Biochemist: The target is the ribosomal processing cysteine protease Prp from a Bacillota bacterium.

Target sequence: MIQVELYEDAQGLMVGFRVHGHAGFAPHGEDIVCAAVSALTQTAVLGLAEHAGAQPRVDVQEGELSCELPSYEDQGVQLLLKTMVSGLEQIAARYPDYVTLKRISEKGGFGHDVSV

Starting minibinder: MKVTLEEMLDFMDEVVEKVKKGEMTAEDVKQAMKDKGFYEAAKKDPSYKYLLGVIFVAVIHAEANQ

Modelled complex:
């Protein structure tokens, strides 16, 4: 199962996200669900880094991708993240046994590692 | 493998239209990708893996909005 964690501040702005449970245990056909999640998240990271100037802090470990945004309040940053989340929600709705999304509110979502 | 980016883009256009019309499901598209060797091409080239993911996102969106 792929687990997507969306970290939000008190106003509901996204401050970061974490994706874990990538394919290594996926049966046949789950690779395409992982590919869809990866396409959405990688496109969002690309746009944040190259077009929104957000300087995302991305950490990639085995079966884990995390993204922390030092500057997240920009409208372009929020638009990119909301677009990513809309796509992820459609994937999760179609494949609820393989993808889940959780929203983690407020400062409690401040658990991203900045040292990589 | 002789899978090209143009072949994958043409495939996307075709299957998205069929899914919009209810003629294919996301599961049918998943099997067609396998039959065309797209998964094997994606193992060799990250650009193909990315495009494969984009195609499936588009298919899921089309299926949801039938």
């Amino acid at each position: 199962m792929i687990q997507v964690e969306l970290y939000e501040d008190a106003q509901g702005l996204m401050v970061g996200f974490r994706v874990h449970g990538h394919a290594g245990f996926a049966p046949h056909g789950e690779d395409i669900v992982c590919a869809a999640v990866s396409a959405l998240t990688q496109t969002a990271v690309l746009g944040l880094a190259e077009h929104a100037g957000a300087q995302p802090r991305v950490d990639v470990q085995e079966g884990e991708l995390s993204c922390e945004l030092p500057s997240y309040e920009d409208q372009g940053v929020q638009l990119l993240l909301k677009t990513m989340v809309s796509g992820l929600e459609q994937i999760a709705a179609r494949y609820p046994d393989y993808v889940t999304l959780k929203r983690i509110s407020e400062k409690g979502g401040f658990g991203h590692d900045v040292s990589v | 493998m002789k899978v090209t980016l143009e072949e994958m883009l043409d495939f996307m256009d075709e299957v998205v239209e069929k899914v919009k019309k209810g003629e294919m499901t996301a599961e049918d598209v998943k099997q067609a990708m396998k039959d065309k060797g797209f998964y094997e091409a994606a193992k060799k080239d990250p650009s193909y893996k990315y495009l494969l993911g984009v195609i499936f996102v588009a298919v899921i969106h089309a299926e949801a909005n039938q």

Structural biologist: All structures and binding effects here are computational predictions, with no experimental measurements behind them.

Biochemist: What do the binder replacements Glu27→Asp, Lys30→Ala and Lys49→Met do?

Structural biologist: Predicted affinity is far higher, and this becomes the parent sequence. The starting binder has no reliable placement. Now its Asp27, in helix 2, forms a salt bridge with target Arg94 and a hydrogen bond with target Tyr95. Nearby Ala30 rests on target Phe25, while Met49, in helix 4, meets target Gly29 and Ala35. Those patches may prefer nonpolar groups to lysines, though no replacement is isolated.

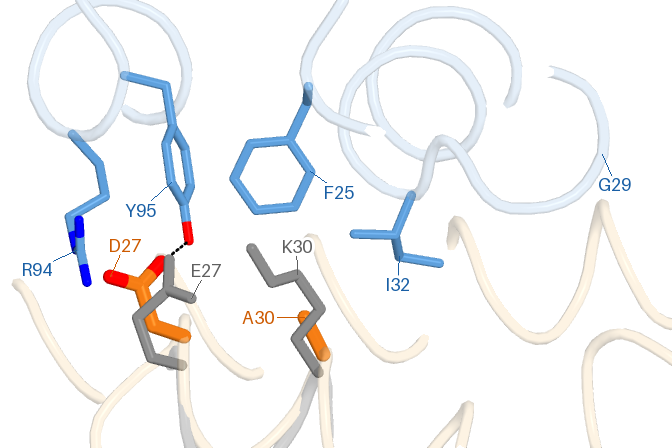
Glu27→Asp and Lys30→Ala, with old side chains gray, new ones orange, and target residues, including Phe25, Arg94 and Tyr95, blue. The close-ups each come from a single predicted structure, whose polar contacts are dashed; the description keeps to bonds found in a majority of the models.

Biochemist: What about Asp27→Glu, Met49→Gly and Gly53→Ile?

Structural biologist: Computed binding goes down sharply, leaving no dependable pose. Binder Gly53, in helix 4, lies close to target Ile32, Ala35, Ala36 and Ala39, so isoleucine may not fit. Removing the methionine side chain probably costs packing too.

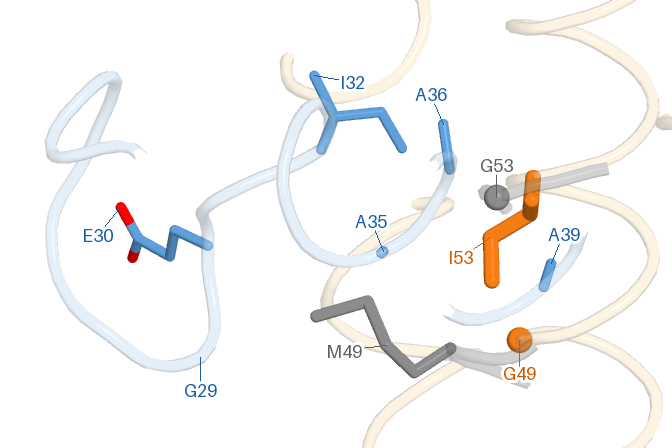
Gly53→Ile and Met49→Gly beside target Gly29, Ile32, Ala35 and Ala36.

Biochemist: And Met33→Asn, Tyr50→Arg and Phe56→Thr?

Structural biologist: This design is a much poorer predicted binder, with no convincing placement. In the parent sequence, Met33 and Phe56 both contact target Ile32, Phe56 also meets target Ala36 and Tyr95, and Tyr50 touches target Ala39 and Thr43. Smaller polar residues at 33 and 56 plausibly dismantle a hydrophobic cluster.

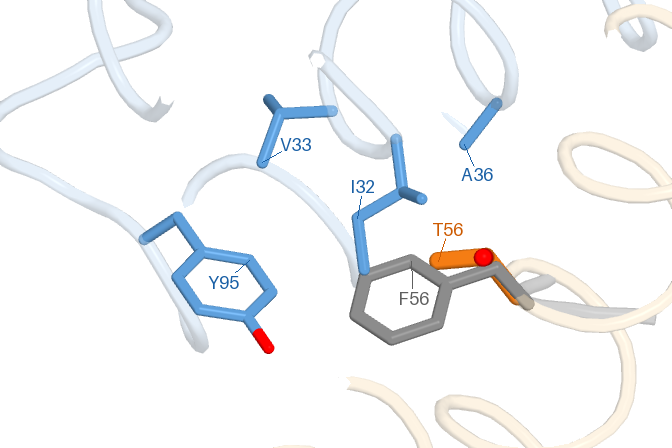
Phe56→Thr with target Ile32, Val33, Ala36 and Tyr95.

Biochemist: How does Tyr50→Arg fare with Leu9→Lys?

Structural biologist: The pair is expected to enhance affinity and joins the parent sequence. Binder Tyr50 packs against target Ala39 and hydrogen-bonds to Thr43, whereas Arg50 only grazes target Gln42. Position 9, in helix 1, makes no lasting contact either way. Binder Met49 picks up target Ile32, but the contacts don't clearly explain the gain.

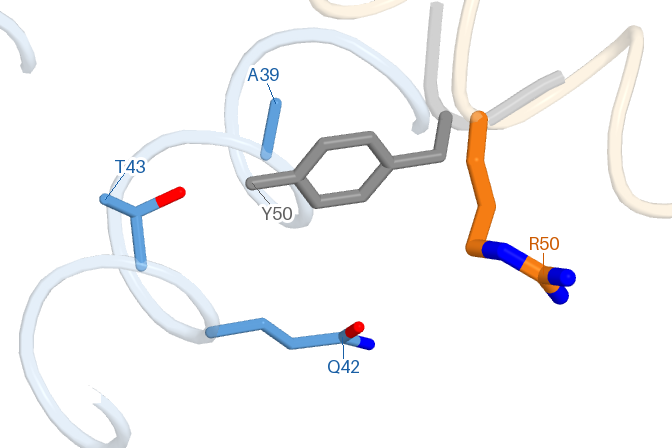
Tyr50→Arg near target Ala39, Gln42 and Thr43.

Biochemist: What happens with Ala26→Tyr, Met49→Ser and Leu52→Tyr?

Structural biologist: They are predicted to destabilize the complex severely, and its geometry becomes uncertain. Serine probably cannot match methionine's reach across target Gly29, Glu30, Ile32 and Ala35. Binder Ala26 skims target Arg94 and Tyr95, and Leu52 skims target Ile32, so the tyrosines might crowd both edges.

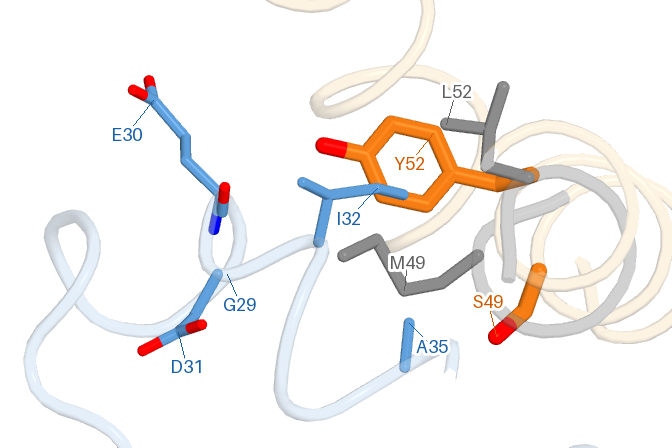
Met49→Ser and Leu52→Tyr, overlaid on the parent pose, near target Glu30, Ile32 and Ala35.

Biochemist: What about Leu5→Met and Met12→Lys?

Structural biologist: Computed binding goes up, and both enter the parent sequence. Neither helix 1 position touches the target consistently, before or after, and binder Met49 loses its contact with target Ile32. The interface offers no explanation, so the effect may be indirect.

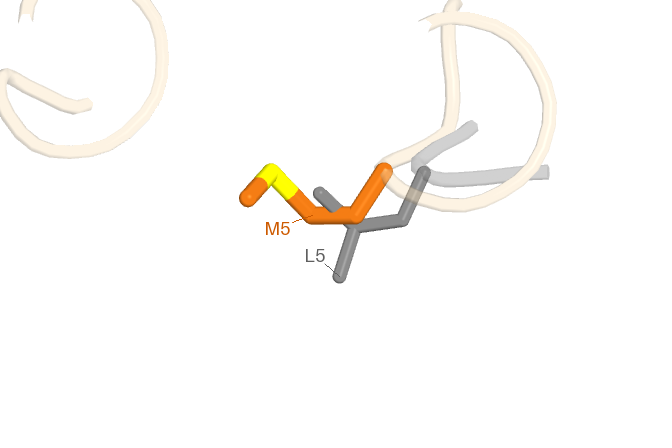
Leu5→Met, with no target residue near enough to show.

Biochemist: And Leu52→Tyr with Ile60→Gln?

Structural biologist: Predicted affinity is far lower, without a trustworthy pose. Binder Ile60, in helix 4, nestles against target Gln90, Ile91 and Tyr95, where a polar amide may be a poor substitute. The tyrosine, replacing a light contact with target Ile32, could also contribute.

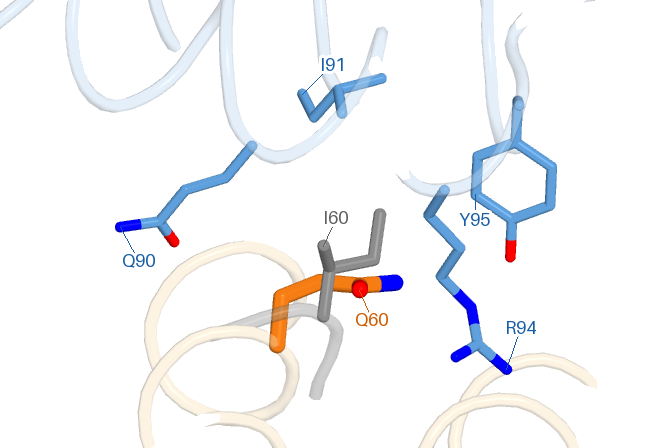
Ile60→Gln among target Gln90, Ile91, Arg94 and Tyr95.

Biochemist: What do Asp27→Glu and Val57→Lys do?

Structural biologist: They are expected to reduce affinity greatly. Glu27 keeps the salt bridge to target Arg94 but loses the hydrogen bond to Tyr95. Binder Val57 contacts target Ala36 and Leu40; lysine keeps only Leu40 and brings charge to a nonpolar patch, a likely penalty. Despite new contacts elsewhere, binder Ala30 leaves target Phe25, and binder Met49 leaves target Ala35.

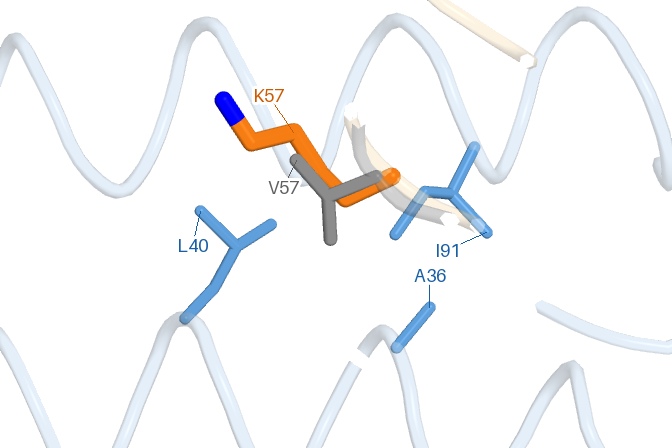
Val57→Lys with target Ala36, Leu40 and Ile91.

Biochemist: How about Leu52→Phe and Phe56→Gln?

Structural biologist: The design is a far poorer predicted binder and cannot be placed reliably. Glutamine removes the ring lying against target Ile32, Ala36 and Tyr95, a plausible cause, although added bulk at binder position 52 may matter too.

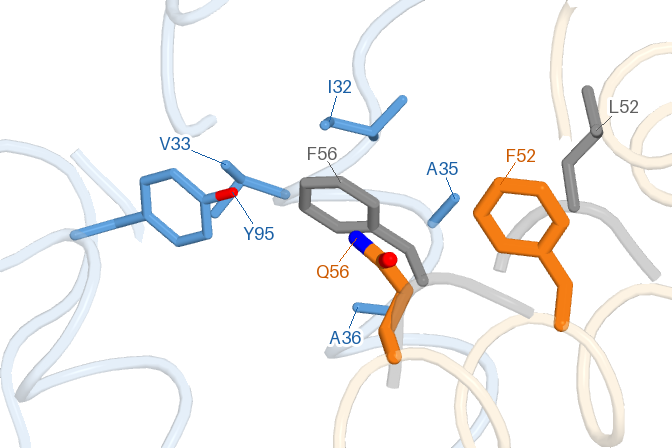
Phe56→Gln and Leu52→Phe beside target Ile32, Ala36 and Tyr95.

Biochemist: And Leu52→Phe with His61→Gln?

Structural biologist: Computed binding drops steeply, with no clear pose. Binder His61 hydrogen-bonds to target Gln90, and glutamine may not reproduce that geometry. Every design with an aromatic residue at 52 fares badly, but always alongside other replacements.

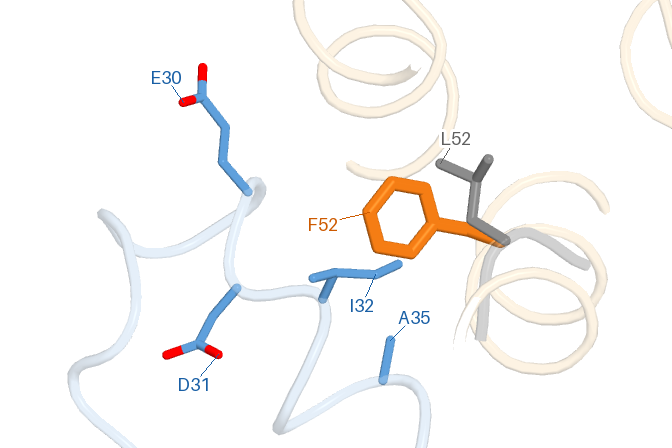
Leu52→Phe, overlaid on the parent pose, near target Asp31, Ile32 and Ala35.

Biochemist: What follows from Val3→Ile, Asp27→Lys and Tyr39→Thr?

Structural biologist: A large destabilization of the complex is predicted, and the placement is unresolved. Lysine puts positive charge where aspartate pairs with target Arg94, suggesting repulsion. Threonine may also forfeit the contact between Tyr39, in binder helix 3, and target Glu30. The binder's loop residue Val3 has no persistent contact.

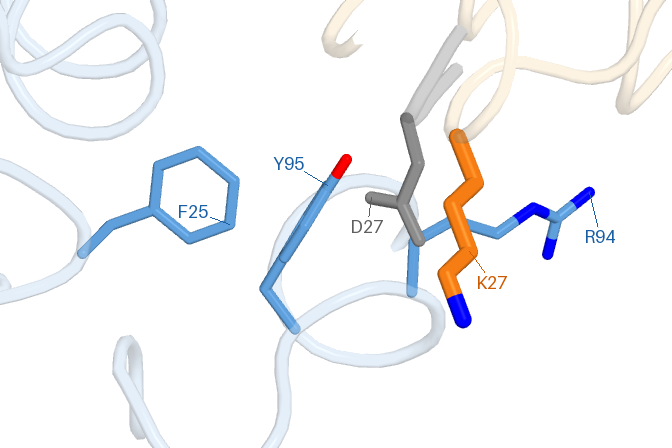
Asp27→Lys with target Phe25, Arg94 and Tyr95.

Biochemist: What about Met5→Phe and Phe56→Leu?

Structural biologist: Predicted affinity is much lower. Leucine retains target Ile32 and Ala36 and adds Val33, but no longer reaches Tyr95. Some packing appears elsewhere, while binder Lys34 loses its salt bridge to target Glu30. Hydrophobicity alone may be insufficient at 56, though position 5, still off the interface, could act indirectly.

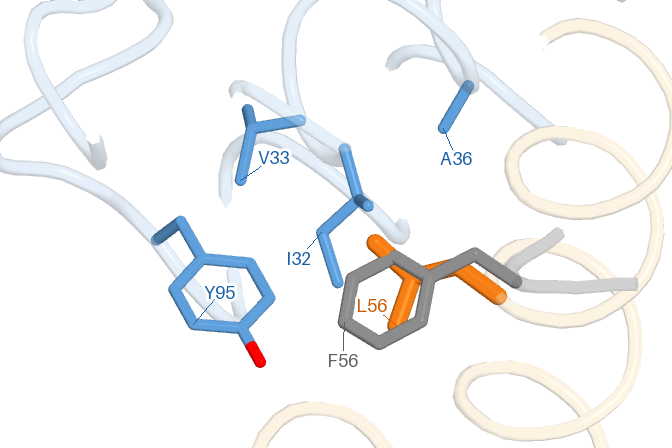
Phe56→Leu among target Ile32, Val33, Ala36 and Tyr95.

Biochemist: And Lys34→Arg with Tyr39→Phe?

Structural biologist: Computed binding is essentially unchanged, so the parent sequence stays. Arginine preserves the salt bridge to target Glu30, and phenylalanine still lies against that residue while adding target Ile32. Binder Met49 also gains target Gly29. Keeping the charge and the ring appears sufficient.

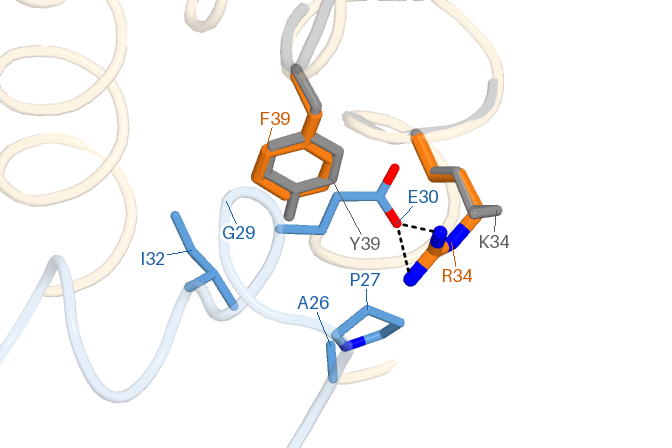
Tyr39→Phe and Lys34→Arg near target Gly29, Glu30 and Ile32.

Biochemist: How do Ala26→Glu and Gly53→Val fare?

Structural biologist: They are expected to reduce affinity sharply, and no credible pose emerges. Like isoleucine earlier, valine may obstruct the close approach that glycine allows to the target helix around Ala36. Glutamate's share, near target Arg94, cannot be separated.

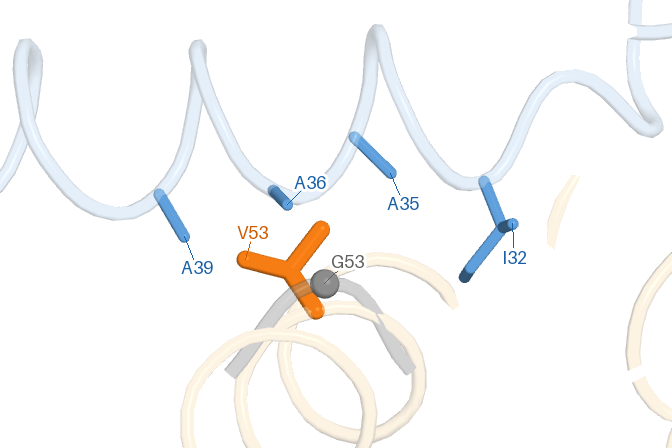
Gly53→Val, overlaid on the parent pose, with target Ile32, Ala35, Ala36 and Ala39.

Biochemist: What about Tyr39→Arg and Glu63→Arg?

Structural biologist: This is a much poorer predicted binder, of uncertain orientation. Binder Glu63, in helix 4, lies against target Arg94 and forms a salt bridge with it, so reversing the charge probably brings repulsion. The ring contacting target Glu30 disappears as well.

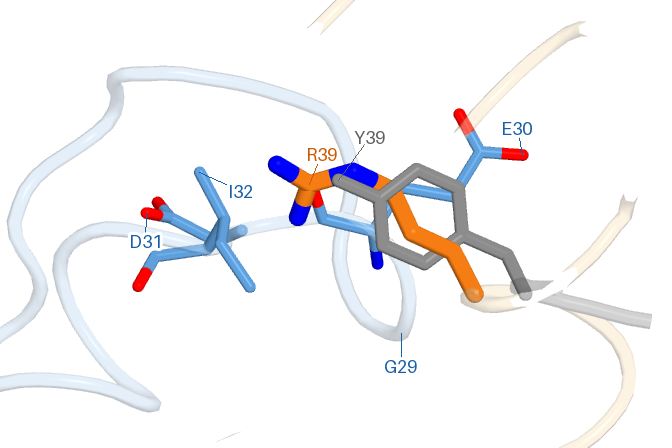
Tyr39→Arg, overlaid on the parent pose, beside target Glu30, Asp31 and Ile32.

Biochemist: And Ala30→Leu with Phe56→Ala?

Structural biologist: Computed binding falls a long way, and the binder shifts. Its residue 30 trades target Phe25 for Gly29, Asp31 and Ile32, while Ala56 keeps target Ile32 and Ala36 but misses Tyr95. Binder Lys34 and Tyr39 both leave target Glu30. Adding bulk at one site and removing it at another may reseat the helices unfavorably.

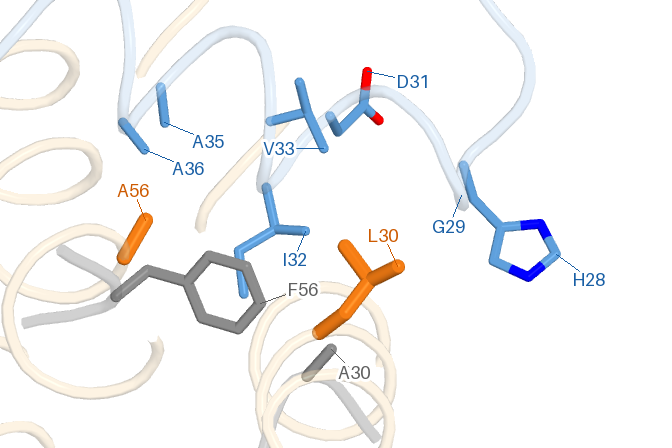
Phe56→Ala and Ala30→Leu with target Gly29, Asp31, Ile32 and Ala36.

Biochemist: What do Ala26→Glu and Ile60→Leu do?

Structural biologist: They are predicted to destabilize the complex greatly, leaving no settled arrangement. Leucine branches differently and may fit target Gln90, Ile91 and Tyr95 less well than isoleucine. Equally, the alanine's spot beside target Arg94 and Tyr95 may lack room for glutamate.

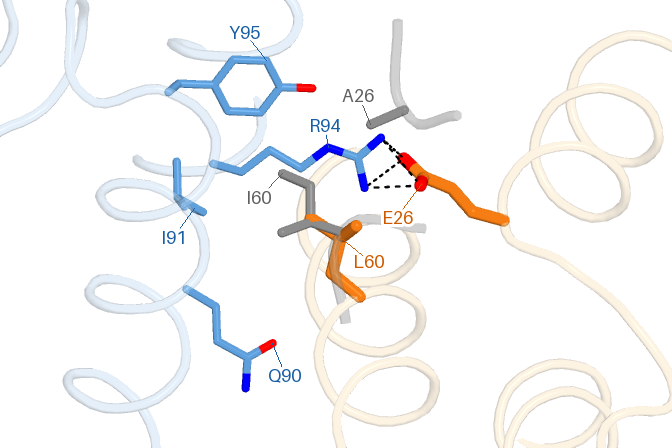
Ile60→Leu and Ala26→Glu near target Gln90, Ile91, Arg94 and Tyr95.

Biochemist: How about Val54→Phe and Phe56→Arg?

Structural biologist: Predicted affinity is far lower, with no reliable placement. Arginine would bring charge into the largely nonpolar site at target Ile32, Ala36 and Tyr95. Binder Val54 just brushes target Ala39, where phenylalanine might be too large.

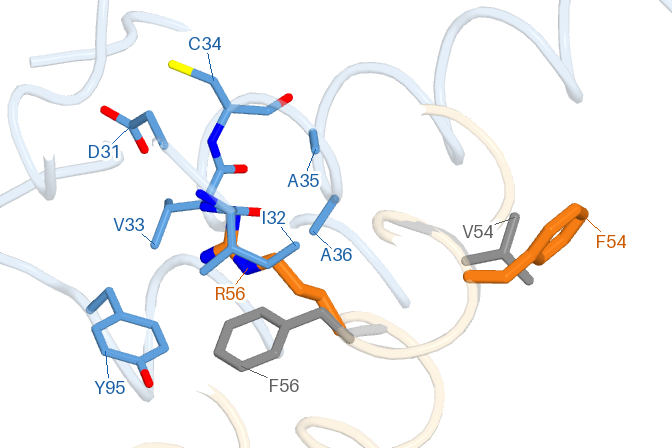
Phe56→Arg and Val54→Phe, overlaid on the parent pose, with target Ile32, Ala36 and Tyr95.

Biochemist: Where does that leave the sequence?

Structural biologist: The best design carries Leu5→Met, Leu9→Lys, Met12→Lys, Glu27→Asp, Lys30→Ala, Lys49→Met and Tyr50→Arg. It is a far better predicted binder than the start, with a confidently modelled interface.

Final sequence: MKVTMEEMKDFKDEVVEKVKKGEMTADDVAQAMKDKGFYEAAKKDPSYMRLLGVIFVAVIHAEANQ

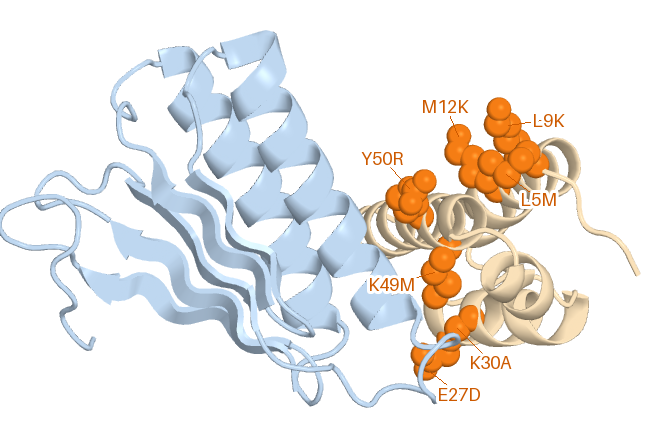
The whole final complex, with the target pale blue, the binder pale orange and side chains that differ from the start as orange spheres.

Biochemist: What does this target want from a binder?

Structural biologist: The predictions favor a closely fitted nonpolar face on binder helix 4: Phe56 spanning target Ile32, Ala36 and Tyr95, supported by Met49, Val57 and Ile60, with Gly53 leaving room for close approach. On binder helix 2, they favor small Ala30 against target Phe25 and hydrophobic Met33 against target Ile32.

Around that core, they favor complementary polar groups: binder Asp27 and Glu63 for target Arg94, binder His61 for target Gln90, and lysine or arginine at 34 plus an aromatic ring at 39 for target Glu30.

They disfavor designs with positive charge at binder positions 27, 57 or 63, added bulk at 26, 30, 52 or 53, or any of the tested substitutes for Phe56 and Ile60. Because the replacements come in groups, each single-position preference remains an inference.